# Substitutions in an antibody Fv against a Uma2 family endonuclease

The starting design is an antibody Fv that sets its heavy-chain and light-chain loops against the strands and loops of a Uma2 family endonuclease from a Terriglobia bacterium. All structures and binding effects here are computed rather than measured, and may be mistaken.

Target, possibly a single domain: MGVATLISLEEYLSTSYRPDRDYLEGEVIERNVGKRKHGYAQAEIATWFGSRKRQLHLQPLTELRLQVTPTRVRIPDLVIARIPIPDEEVFTHPPYLCIEIMSPDDTMANLQDRLDDYLAFGVPNIWVIDPWKFRGWTITPAGWSTTPDQIMRTADNSLAMPLADVLLP

Starting design: VH: QVQLQQPGAELVKPGASVKLSCKASGYTFSENDVHWVKQRPGHGLEWIGEIMLKFGMNNYNEKIQKKATLTADKSSSTAFMQLSSLTSEDSAVYYCARDDKDNYIDVWGAGTTVTVSS VL: DILLTQSPAILSVSPGERVSFSCRASQSVISLLHWYQQRTNGSPRLLIKYASKLHSGIPSRFSGSGSGTDFTLSINSVESEDIANYYCQQSLNYPKTFGSGTKLEIK

The two are predicted to dock like this:
């Protein structure tokens, strides 16, 4: 049982962590260490969006701090932002899409807490992708919705990303 | 070592419901999915659905969504499938099965033979 | 739904012969295609995963090949214990689907 050392938001924002960490109500929270399938999916999804940047007018970003409330900062596995990208080093407004890529070590409670932050922040599209079991969900205030054809879509139907393009060699 | 234990047979009347059990051992039940598969004589294997225990969520074959309800009791490592409004077309062997770390099923129960007879 | 068509419905061979089972998908399943054996009065048993990967504990006489829509399971020297039904199964799309099956008989 560790003792959490609380710090101010100002101190957190001025501190570089390796790897970067979430900030929740004064507490600096380590993120799970990525494994090969997680890193593969993260890279392939970033490439999928990056190669379509002109067509979609969307920019993938990794390791981006989102200040989701005055006291909470989250780092999604990927952020997909509309071009032009906001002129902020820490985003204070909801991006177009937040993507969480699962690892075996994630607990449902921790994952849902992150998703609830994105929902309350007003992120219009939230995806959860499981590269081990080859499945994905879209997250709305109504809950988790499956993708039976294994194609991830946004609420405005402006894009469709087949999971096979990003989870399989 | 990994085992899924199912009762051998259930005899039920048309219109009734039955709750089939699948007791898991030899692995971390709460971290894995449990699948259910129907096999009628002369019909192949039909996937009914899965319970995603880590998430507390179910995914069903849409063709049978009204027929089956999947539940689990994590404390007893037991998955359940309730079949309702039984007809003769529900007479089949019902398997529970699990996948492990991936998207293929690697362990099957011995199956429960459900006979719907008036 | 992704339809898996297996042919032929029945294979009848002598012990020691090589045999091949065919599975055709109605659309590409890439390599998310798995093979199961089911002996009379038994439950299915995983043989091959991801089209070509032999599952732990399965005899090396079993092998798998193919990708996309066309897949093959082979037994290079059939033994009497191989009398069973053989099913392919795809895990790319929901619902998960199984092939119609091929029965192996020993003459």
């Amino acid at each position: 049982m560790g003792v959490a050392t609380l710090i101010s938001l100002e101190e957190y924002l001025s501190t570089s962590y390796r790897p970067d960490r979430d900030y929740l109500e004064g507490e600096v929270i380590e993120r799970n260490v990525g494994k090969r399938k997680h890193g593969y999916a993260q890279a392939e999804i970033a490439t999928w969006f990056g190669s379509r940047k002109r067509q979609l007018h969307l920019q993938p970003l990794t390791e981006l701090r989102l200040q989701v409330t005055p006291t909470r900062v989250r780092i999604p596995d990927l952020v997909i932002a509309r071009i032009p990208i906001p002129d902020e080093e820490v985003f204070t407004h909801p991006p177009y899409l937040c993507i969480e890529i699962m690892s075996p070590d994630d607990t449902m409670a921790n994952l849902q807490d992150r998703l609830d932050d994105y929902l309350a922040f007003g992120v219009p599209n939230i995806w959860v992708i499981d590269p081990w079991k080859f499945r994905g969900w879209t997250i709305t205030p109504a809950g988790w919705s499956t993708t039976p054809d294994q194609i991830m879509r946004t609420a405005d139907n402006s894009l469709a990303m087949p999971l096979a393009d990003v989870l399989l060699p | 070592q990994v085992q899924l234990q199912q009762p051998g047979a259930e005899l039920v009347k048309p219109g009734a419901s039955v709750k089939l059990s699948c007791k898991a051992s030899g692995y971390t039940f709460s971290e894995n999915d449990v699948h259910w598969v129907k096999q009628r004589p002369g019909h192949g294997l039909e996937w009914i659905g899965e319970i995603m225990l880590k998430f507390g969520m179910n995914n069903y074959n849409e063709k049978i969504q009204k027929k089956a309800t999947l539940t689990a009791d994590k404390s007893s490592s037991t998955a359940f499938m309730q079949l309702s409004s039984l007809t003769s077309e529900d007479s089949a062997v019902y398997y529970c099965a699990r996948d492990d770390k991936d998207n293929y099923i690697d362990v099957w129960g011995a199956g429960t033979t459900v006979t719907v007879s008036s | 739904d992704i339809l898996l068509t297996q042919s032929p419905a029945i294979l009848s061979v002598s012990p020691g012969e090589r045999v091949s089972f065919s599975c055709r998908a109605s659309q590409s399943v890439i390599s998310l295609l798995h093979w199961y054996q089911q002996r009379t009065n038994g439950s299915p048993r995983l043989l091959i995963k991801y089209a070509s990967k032999l599952h732990s504990g399965i005899p090396s006489r079993f092998s798998g090949s193919g990708s996309g829509t066309d897949f093959t399971l082979s037994i290079n020297s059939v033994e009497s214990e191989d009398i069973a039904n053989y099913y392919c199964q795809q895990s790319l799309n929901y619902p998960k689907t199984f092939g119609s099956g091929t029965k192996l008989e020993i003459k």

Numbering is sequential along each chain. Heavy-chain Asp33 and Asp99 pair with positive charges around target Lys133, and heavy-chain Phe55 rests on a hydrophobic patch. The light chain covers target Phe134 and the loop from Pro148 to Gln150. Each mutant is compared with the template, meaning the best design so far.

## Heavy-chain p.Lys101Glu

Heavy-chain Lys101, in CDR-H3, only grazes target Trp132. Does p.Lys101Glu make the Fv bind better?

No, predicted binding stays about the same, and the template is unchanged. The glutamate brushes target Trp132 and Lys133 without forming a salt bridge, so the position is probably too peripheral for its charge to matter.

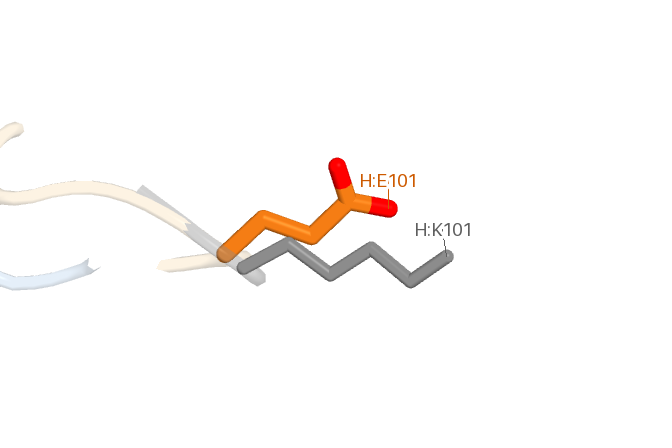
Heavy-chain p.Lys101Glu, with the old side chain gray and the new one orange; target residues, blue in these close-ups, are too distant to be drawn here. Dashes in these pictures mark polar contacts in a single prediction; the description keeps to bonds found in a majority of the models.

## Heavy-chain p.Asp102Gly

Heavy-chain Asp102 forms a salt bridge with target Lys37. Is the p.Asp102Gly mutant a weaker or stronger partner?

Apparently neither, by prediction, so the template stands. Glycine gives up the bridge and just skims target Trp132 and Lys133, while the backbone of heavy-chain Asp100 gains a hydrogen bond to that lysine. Either the bridge is worth little or the new bond offsets it.

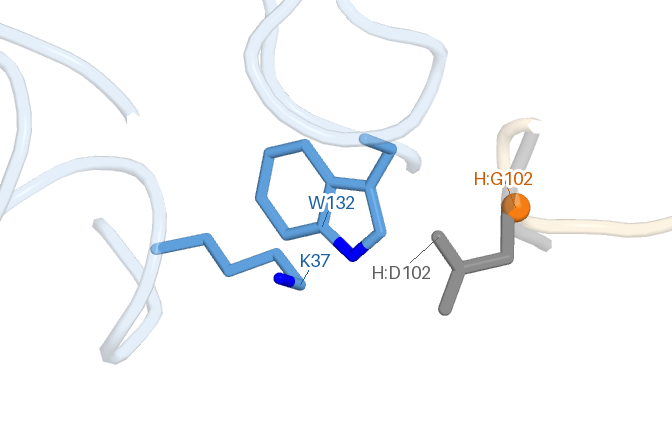
Heavy-chain p.Asp102Gly with target Lys37 and Trp132.

## Heavy-chain p.Phe55Leu

Heavy-chain Phe55, in CDR-H2, lies against target Met102, Met108, Trp137 and Trp144. Will p.Phe55Leu let the Fv engage more strongly?

Yes, it is predicted to, and this mutant becomes the template. Leucine keeps all those contacts except Met102, and heavy-chain Glu50 gains a salt bridge with target Arg135. A smaller hydrophobic side chain may settle more easily into the patch.

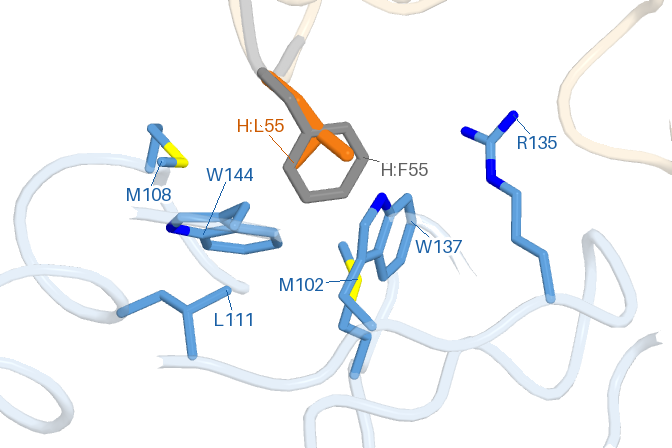
Heavy-chain p.Phe55Leu with target Met102, Met108, Trp137 and Trp144.

## Heavy-chain p.Asp102Met + light-chain p.Tyr50Phe + light-chain p.Leu92Phe

In the current template, heavy-chain Asp102 only grazes target Trp132 and Lys133. Light-chain Tyr50 meets target Pro169, and light-chain Leu92 lies against target Phe134 and Gln150, with a backbone hydrogen bond to the latter. Could these substitutions weaken the interaction?

Yes, they are predicted to weaken it greatly, and none is kept. The methionine reaches target Trp132, but light-chain Phe50 has no stable contact and light-chain Phe92 retains only target Phe134. Packing also disappears between heavy-chain Asp33 and target Lys133, and between light-chain Ile30 and target Ala164. The light chain's loosened hold may explain the drop, though no single substitution can be blamed.

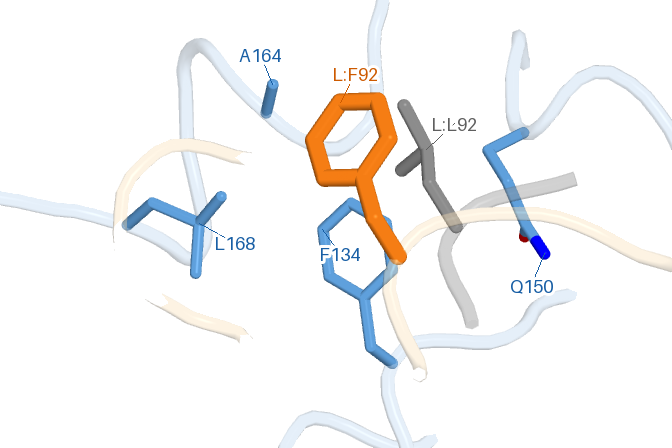
Light-chain p.Leu92Phe with target Phe134, Gln150, Ala164 and Leu168.

## Heavy-chain p.Asp99Asn

Heavy-chain Asp99, in CDR-H3, makes a salt bridge with target Lys133. Does p.Asp99Asn improve binding?

No, computed binding is about level, and the template stays. The neutral asparagine scarcely reaches the lysine. This bridge seems dispensable, perhaps because heavy-chain Asp33 offers the same lysine another negative charge.

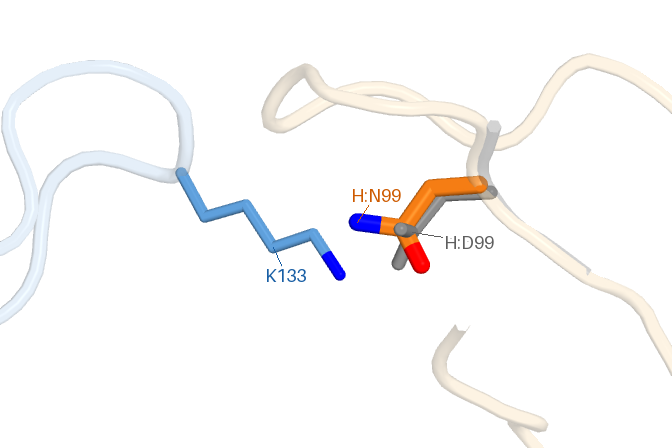
Heavy-chain p.Asp99Asn with target Lys133.

## Heavy-chain p.Asp33Gln

Heavy-chain Asp33, in CDR-H1, rests against target Lys133 and forms salt bridges with both it and Arg135. Does p.Asp33Gln give a weaker or stronger partner?

Weaker, the prediction suggests, so aspartate stays. Glutamine still touches the lysine and hydrogen-bonds to the arginine, and heavy-chain Asp100 gains a backbone hydrogen bond to the lysine. Both salt bridges are gone, however, and neutral bonds probably cannot replace a carboxylate between two positive groups.

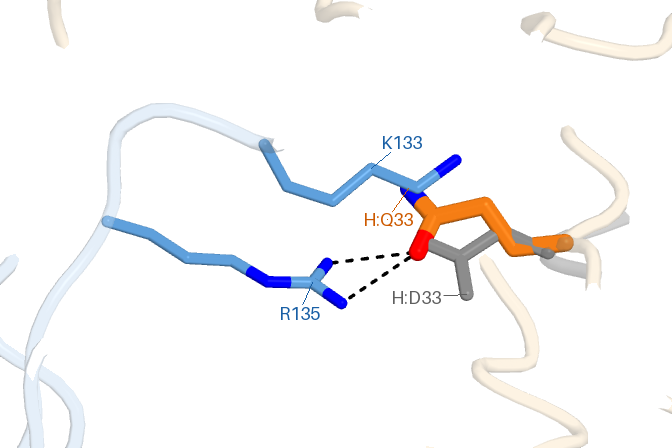
Heavy-chain p.Asp33Gln with target Lys133 and Arg135.

## Heavy-chain p.Leu55Met

Heavy-chain Leu55 sits on target Met108, Trp137 and Trp144. Will p.Leu55Met strengthen the engagement?

No, it is expected to be about as strong, and leucine remains. Methionine adds target Met102 to those contacts, while heavy-chain Asp33 stops packing against target Lys133. Phenylalanine also reaches Met102, so that contact does not seem decisive. The patch appears to prefer a nonaromatic hydrophobic side chain.

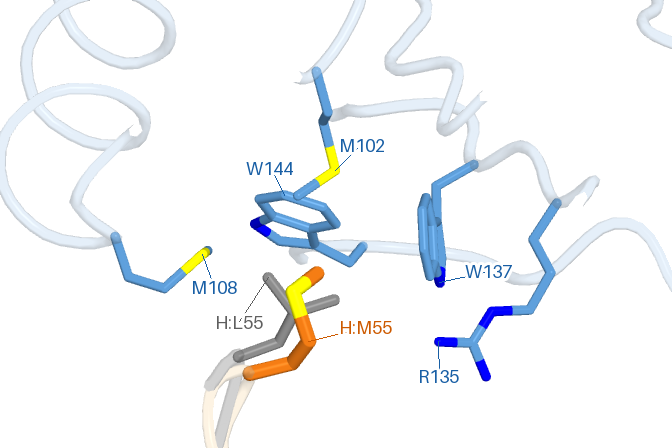
Heavy-chain p.Leu55Met with target Met102, Met108, Trp137 and Trp144.

## Heavy-chain p.Asp33Tyr

Heavy-chain Asp33 bridges target Lys133 and Arg135. Could p.Asp33Tyr, which puts an aromatic ring there, weaken the interaction?

Yes, the predicted loss is large, and the template stands. The mutant has no reliable docked arrangement, so its contacts cannot be read. Like glutamine, tyrosine lacks the negative charge, and its bulk may also crowd the site.

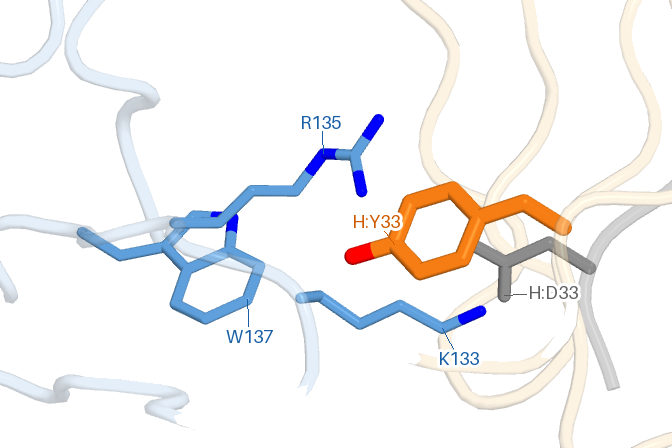
Heavy-chain p.Asp33Tyr with target Lys133, Arg135 and Trp137.

## Heavy-chain p.Met52Trp + heavy-chain p.Asn103Trp + light-chain p.Leu92Gln

Heavy-chain Met52 leans on target Arg135, and heavy-chain Asn103 on target Lys133. Light-chain Leu92 holds target Phe134 and Gln150. Do these substitutions make the Fv bind better?

No, it is predicted to bind far worse, and none is carried forward. Heavy-chain Trp52 spreads over target Arg135, Trp137 and Thr146, but heavy-chain Trp103 and light-chain Gln92 make only glancing contacts. The Fv shifts, gaining the heavy-chain Asp100 backbone bond but losing the heavy-chain Glu50 salt bridge and the packing by heavy-chain Asp33 and light-chain Ile30. Two large rings may displace it, and a polar glutamine may suit target Phe134 poorly, but these effects cannot be separated.

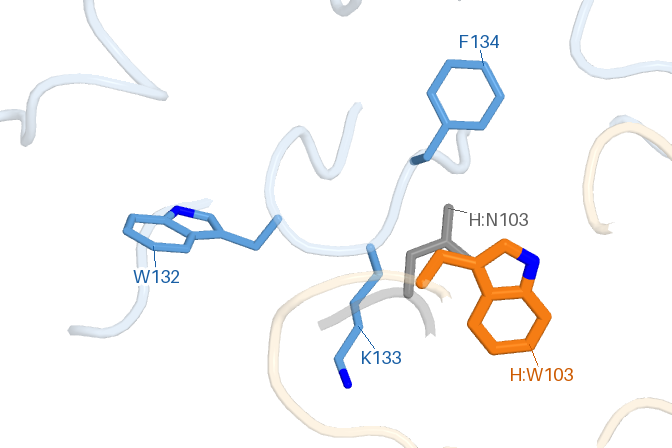
Heavy-chain p.Asn103Trp with target Trp132, Lys133 and Phe134.

## Heavy-chain p.Asp102Ser + light-chain p.Leu32Pro + light-chain p.Tyr94Arg

Heavy-chain Asp102 skims target Trp132 and Lys133, and light-chain Leu32 covers target Phe134. Light-chain Tyr94 lies against target Pro148, their backbones joined by a hydrogen bond. Is this mutant a weaker or stronger partner?

Much weaker, as modelled, so the template holds. The serine is as peripheral as the aspartate, while the proline makes no lasting contact. The arginine loses the hold on target Pro148 and sits near target Arg135. Lost packing and repulsion between like charges are plausible causes, though neither is tested alone.

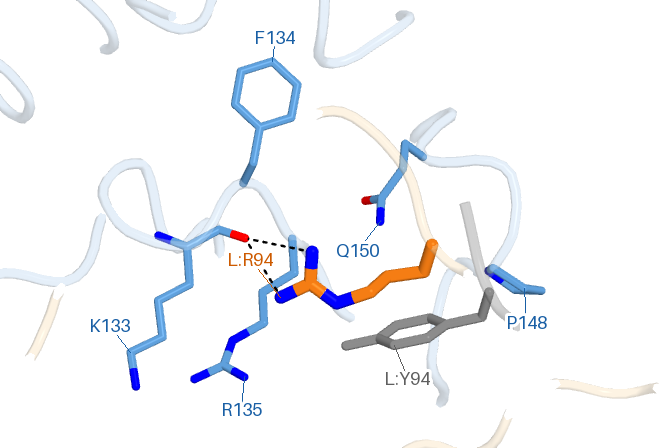
Light-chain p.Tyr94Arg with target Arg135, Pro148 and Gln150.

## Heavy-chain p.Met52Ile + heavy-chain p.Asn103Pro + light-chain p.Leu92Met

Heavy-chain Met52 and Asn103 contact target Arg135 and Lys133 respectively, and light-chain Leu92 meets target Phe134 and Gln150. Will these substitutions let the Fv engage more strongly?

Yes, stronger engagement is predicted, and all three enter the template. Isoleucine and proline keep their predecessors' partners. Methionine stays on target Phe134 and preserves the backbone bond to Gln150. Heavy-chain Asp100 gains its backbone bond to target Lys133, while the heavy-chain Glu50 salt bridge and heavy-chain Asp33 packing are lost. The contacts do not clearly explain the gain. Proline might stiffen CDR-H3, but the credit belongs to the set.

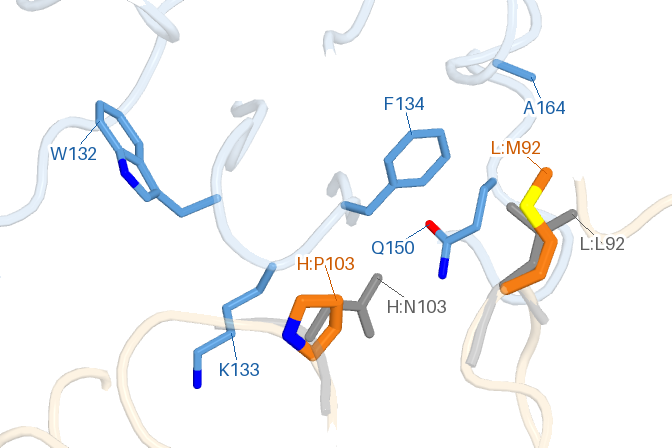
Light-chain p.Leu92Met and heavy-chain p.Asn103Pro with target Lys133, Phe134 and Gln150.

## Heavy-chain p.Asn59Thr

In the new template, heavy-chain Asn59 in CDR-H2 hydrogen-bonds to target Thr146. Could p.Asn59Thr weaken the interaction?

That is unlikely: predicted binding stays similar, and asparagine is retained. The shorter threonine hardly reaches target Thr146, while heavy-chain Glu50 recovers its salt bridge with target Arg135. The two changes may cancel, or both may be minor.

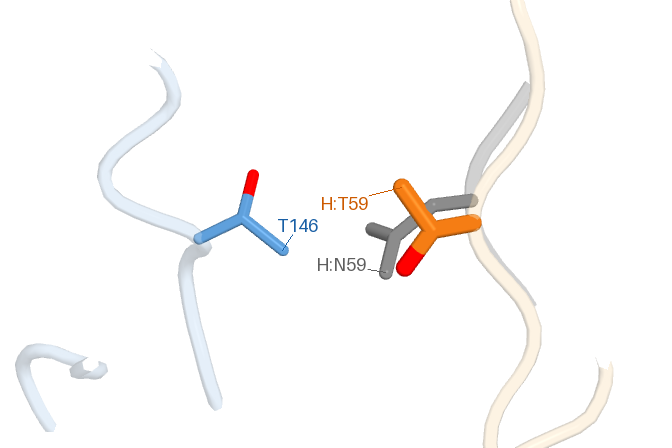
Heavy-chain p.Asn59Thr with target Thr146.

## Light-chain p.Tyr94Leu

Light-chain Tyr94, in CDR-L3, now lies against target Thr146 and Pro148 and keeps its backbone bond to the proline. Does p.Tyr94Leu improve binding?

No, predicted binding is much the same, and the template stays. Leucine loses target Thr146 but preserves both the packing and the backbone bond at Pro148. Those appear to matter more than the ring itself.

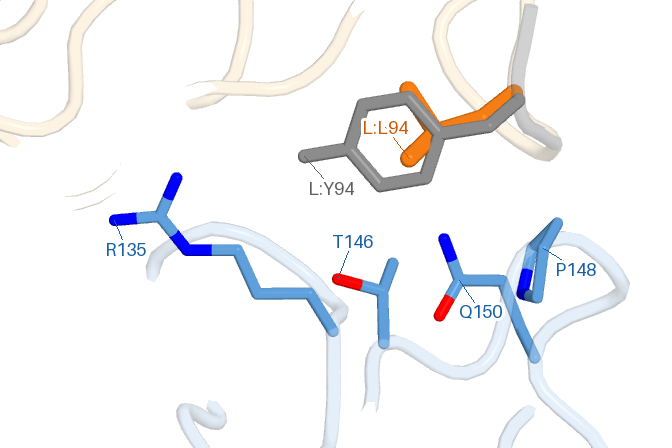
Light-chain p.Tyr94Leu with target Thr146 and Pro148.

## Light-chain p.Asn93Arg

Light-chain Asn93 rests against target Asp149. Does p.Asn93Arg make a weaker or stronger partner?

Neither, in the computed comparison, so it is not kept. Arginine maintains the contact and adds a hydrogen bond to the backbone of target Asp149, but forms no salt bridge. The bond may only repay the cost of ordering a long side chain.

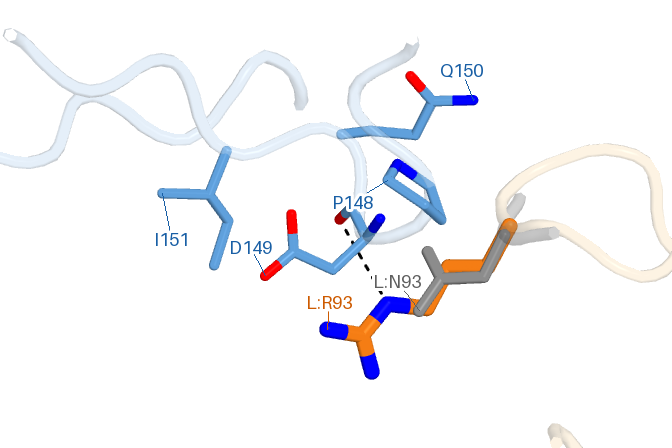
Light-chain p.Asn93Arg with target Pro148, Asp149 and Gln150.

## Heavy-chain p.Asp33Ile + light-chain p.Ser31Glu + light-chain p.Tyr94Met

Heavy-chain Asp33 pairs with target Lys133 and Arg135, light-chain Ser31 grazes target Pro169, and light-chain Tyr94 holds target Thr146 and Pro148. Will these substitutions strengthen the engagement?

No, it is predicted to be far weaker, and the template stands. No dependable bound arrangement emerges. Losing heavy-chain Asp33 is the likeliest cause, since both single substitutions there also fare worse, but the light-chain changes may contribute.

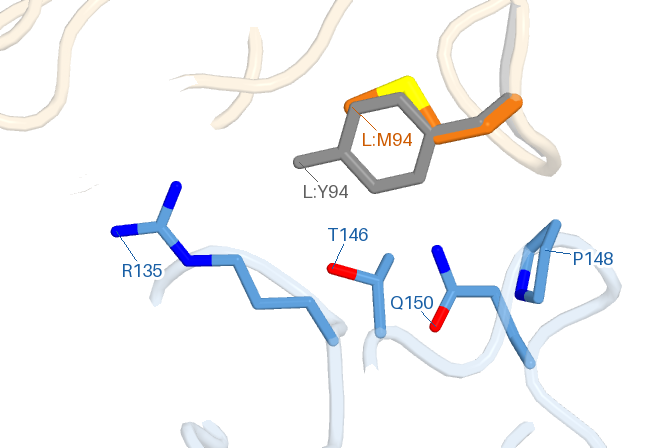
Light-chain p.Tyr94Met, laid onto the template's pose, with target Arg135, Thr146, Pro148 and Gln150.

## The resulting design and the target's preferences

The best design carries heavy-chain p.Met52Ile + p.Phe55Leu + p.Asn103Pro and light-chain p.Leu92Met. It is predicted to bind better than the start, with a confidently modelled interface.

Its sequence: VH: QVQLQQPGAELVKPGASVKLSCKASGYTFSENDVHWVKQRPGHGLEWIGEIILKLGMNNYNEKIQKKATLTADKSSSTAFMQLSSLTSEDSAVYYCARDDKDPYIDVWGAGTTVTVSS VL: DILLTQSPAILSVSPGERVSFSCRASQSVISLLHWYQQRTNGSPRLLIKYASKLHSGIPSRFSGSGSGTDFTLSINSVESEDIANYYCQQSMNYPKTFGSGTKLEIK

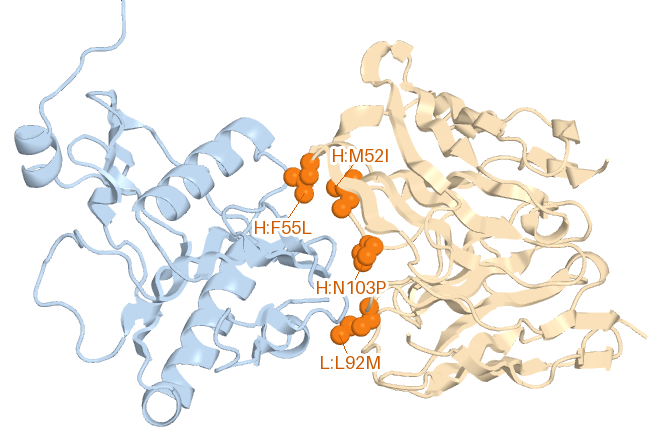
The final complex, with the target pale blue, the Fv pale orange and the side chains that differ from the start as orange spheres.

The predictions favor aspartate at heavy-chain 33, pairing with target Lys133 and Arg135. At heavy-chain 55 they favor leucine or methionine over phenylalanine against target Met108, Trp137 and Trp144. Heavy-chain Ile52 and Pro103 with light-chain Met92 are favored as a group.

On the light chain, the better-faring designs cover target Phe134 with nonaromatic hydrophobic residues at 32 and 92. They also keep backbone hydrogen bonds from 92 to target Gln150 and from 94 to target Pro148, with tyrosine or leucine serving at 94. Heavy-chain 59, 99, 101 and 102 and light-chain 93 each tolerate the single substitution tried.

The clearest thing to avoid is removing the negative charge at heavy-chain 33. On evidence from combined substitutions only, the predictions also disfavor tryptophans at heavy-chain 52 and 103, phenylalanine or glutamine at light-chain 92, proline at light-chain 32, and a positive charge at light-chain 94 beside target Arg135.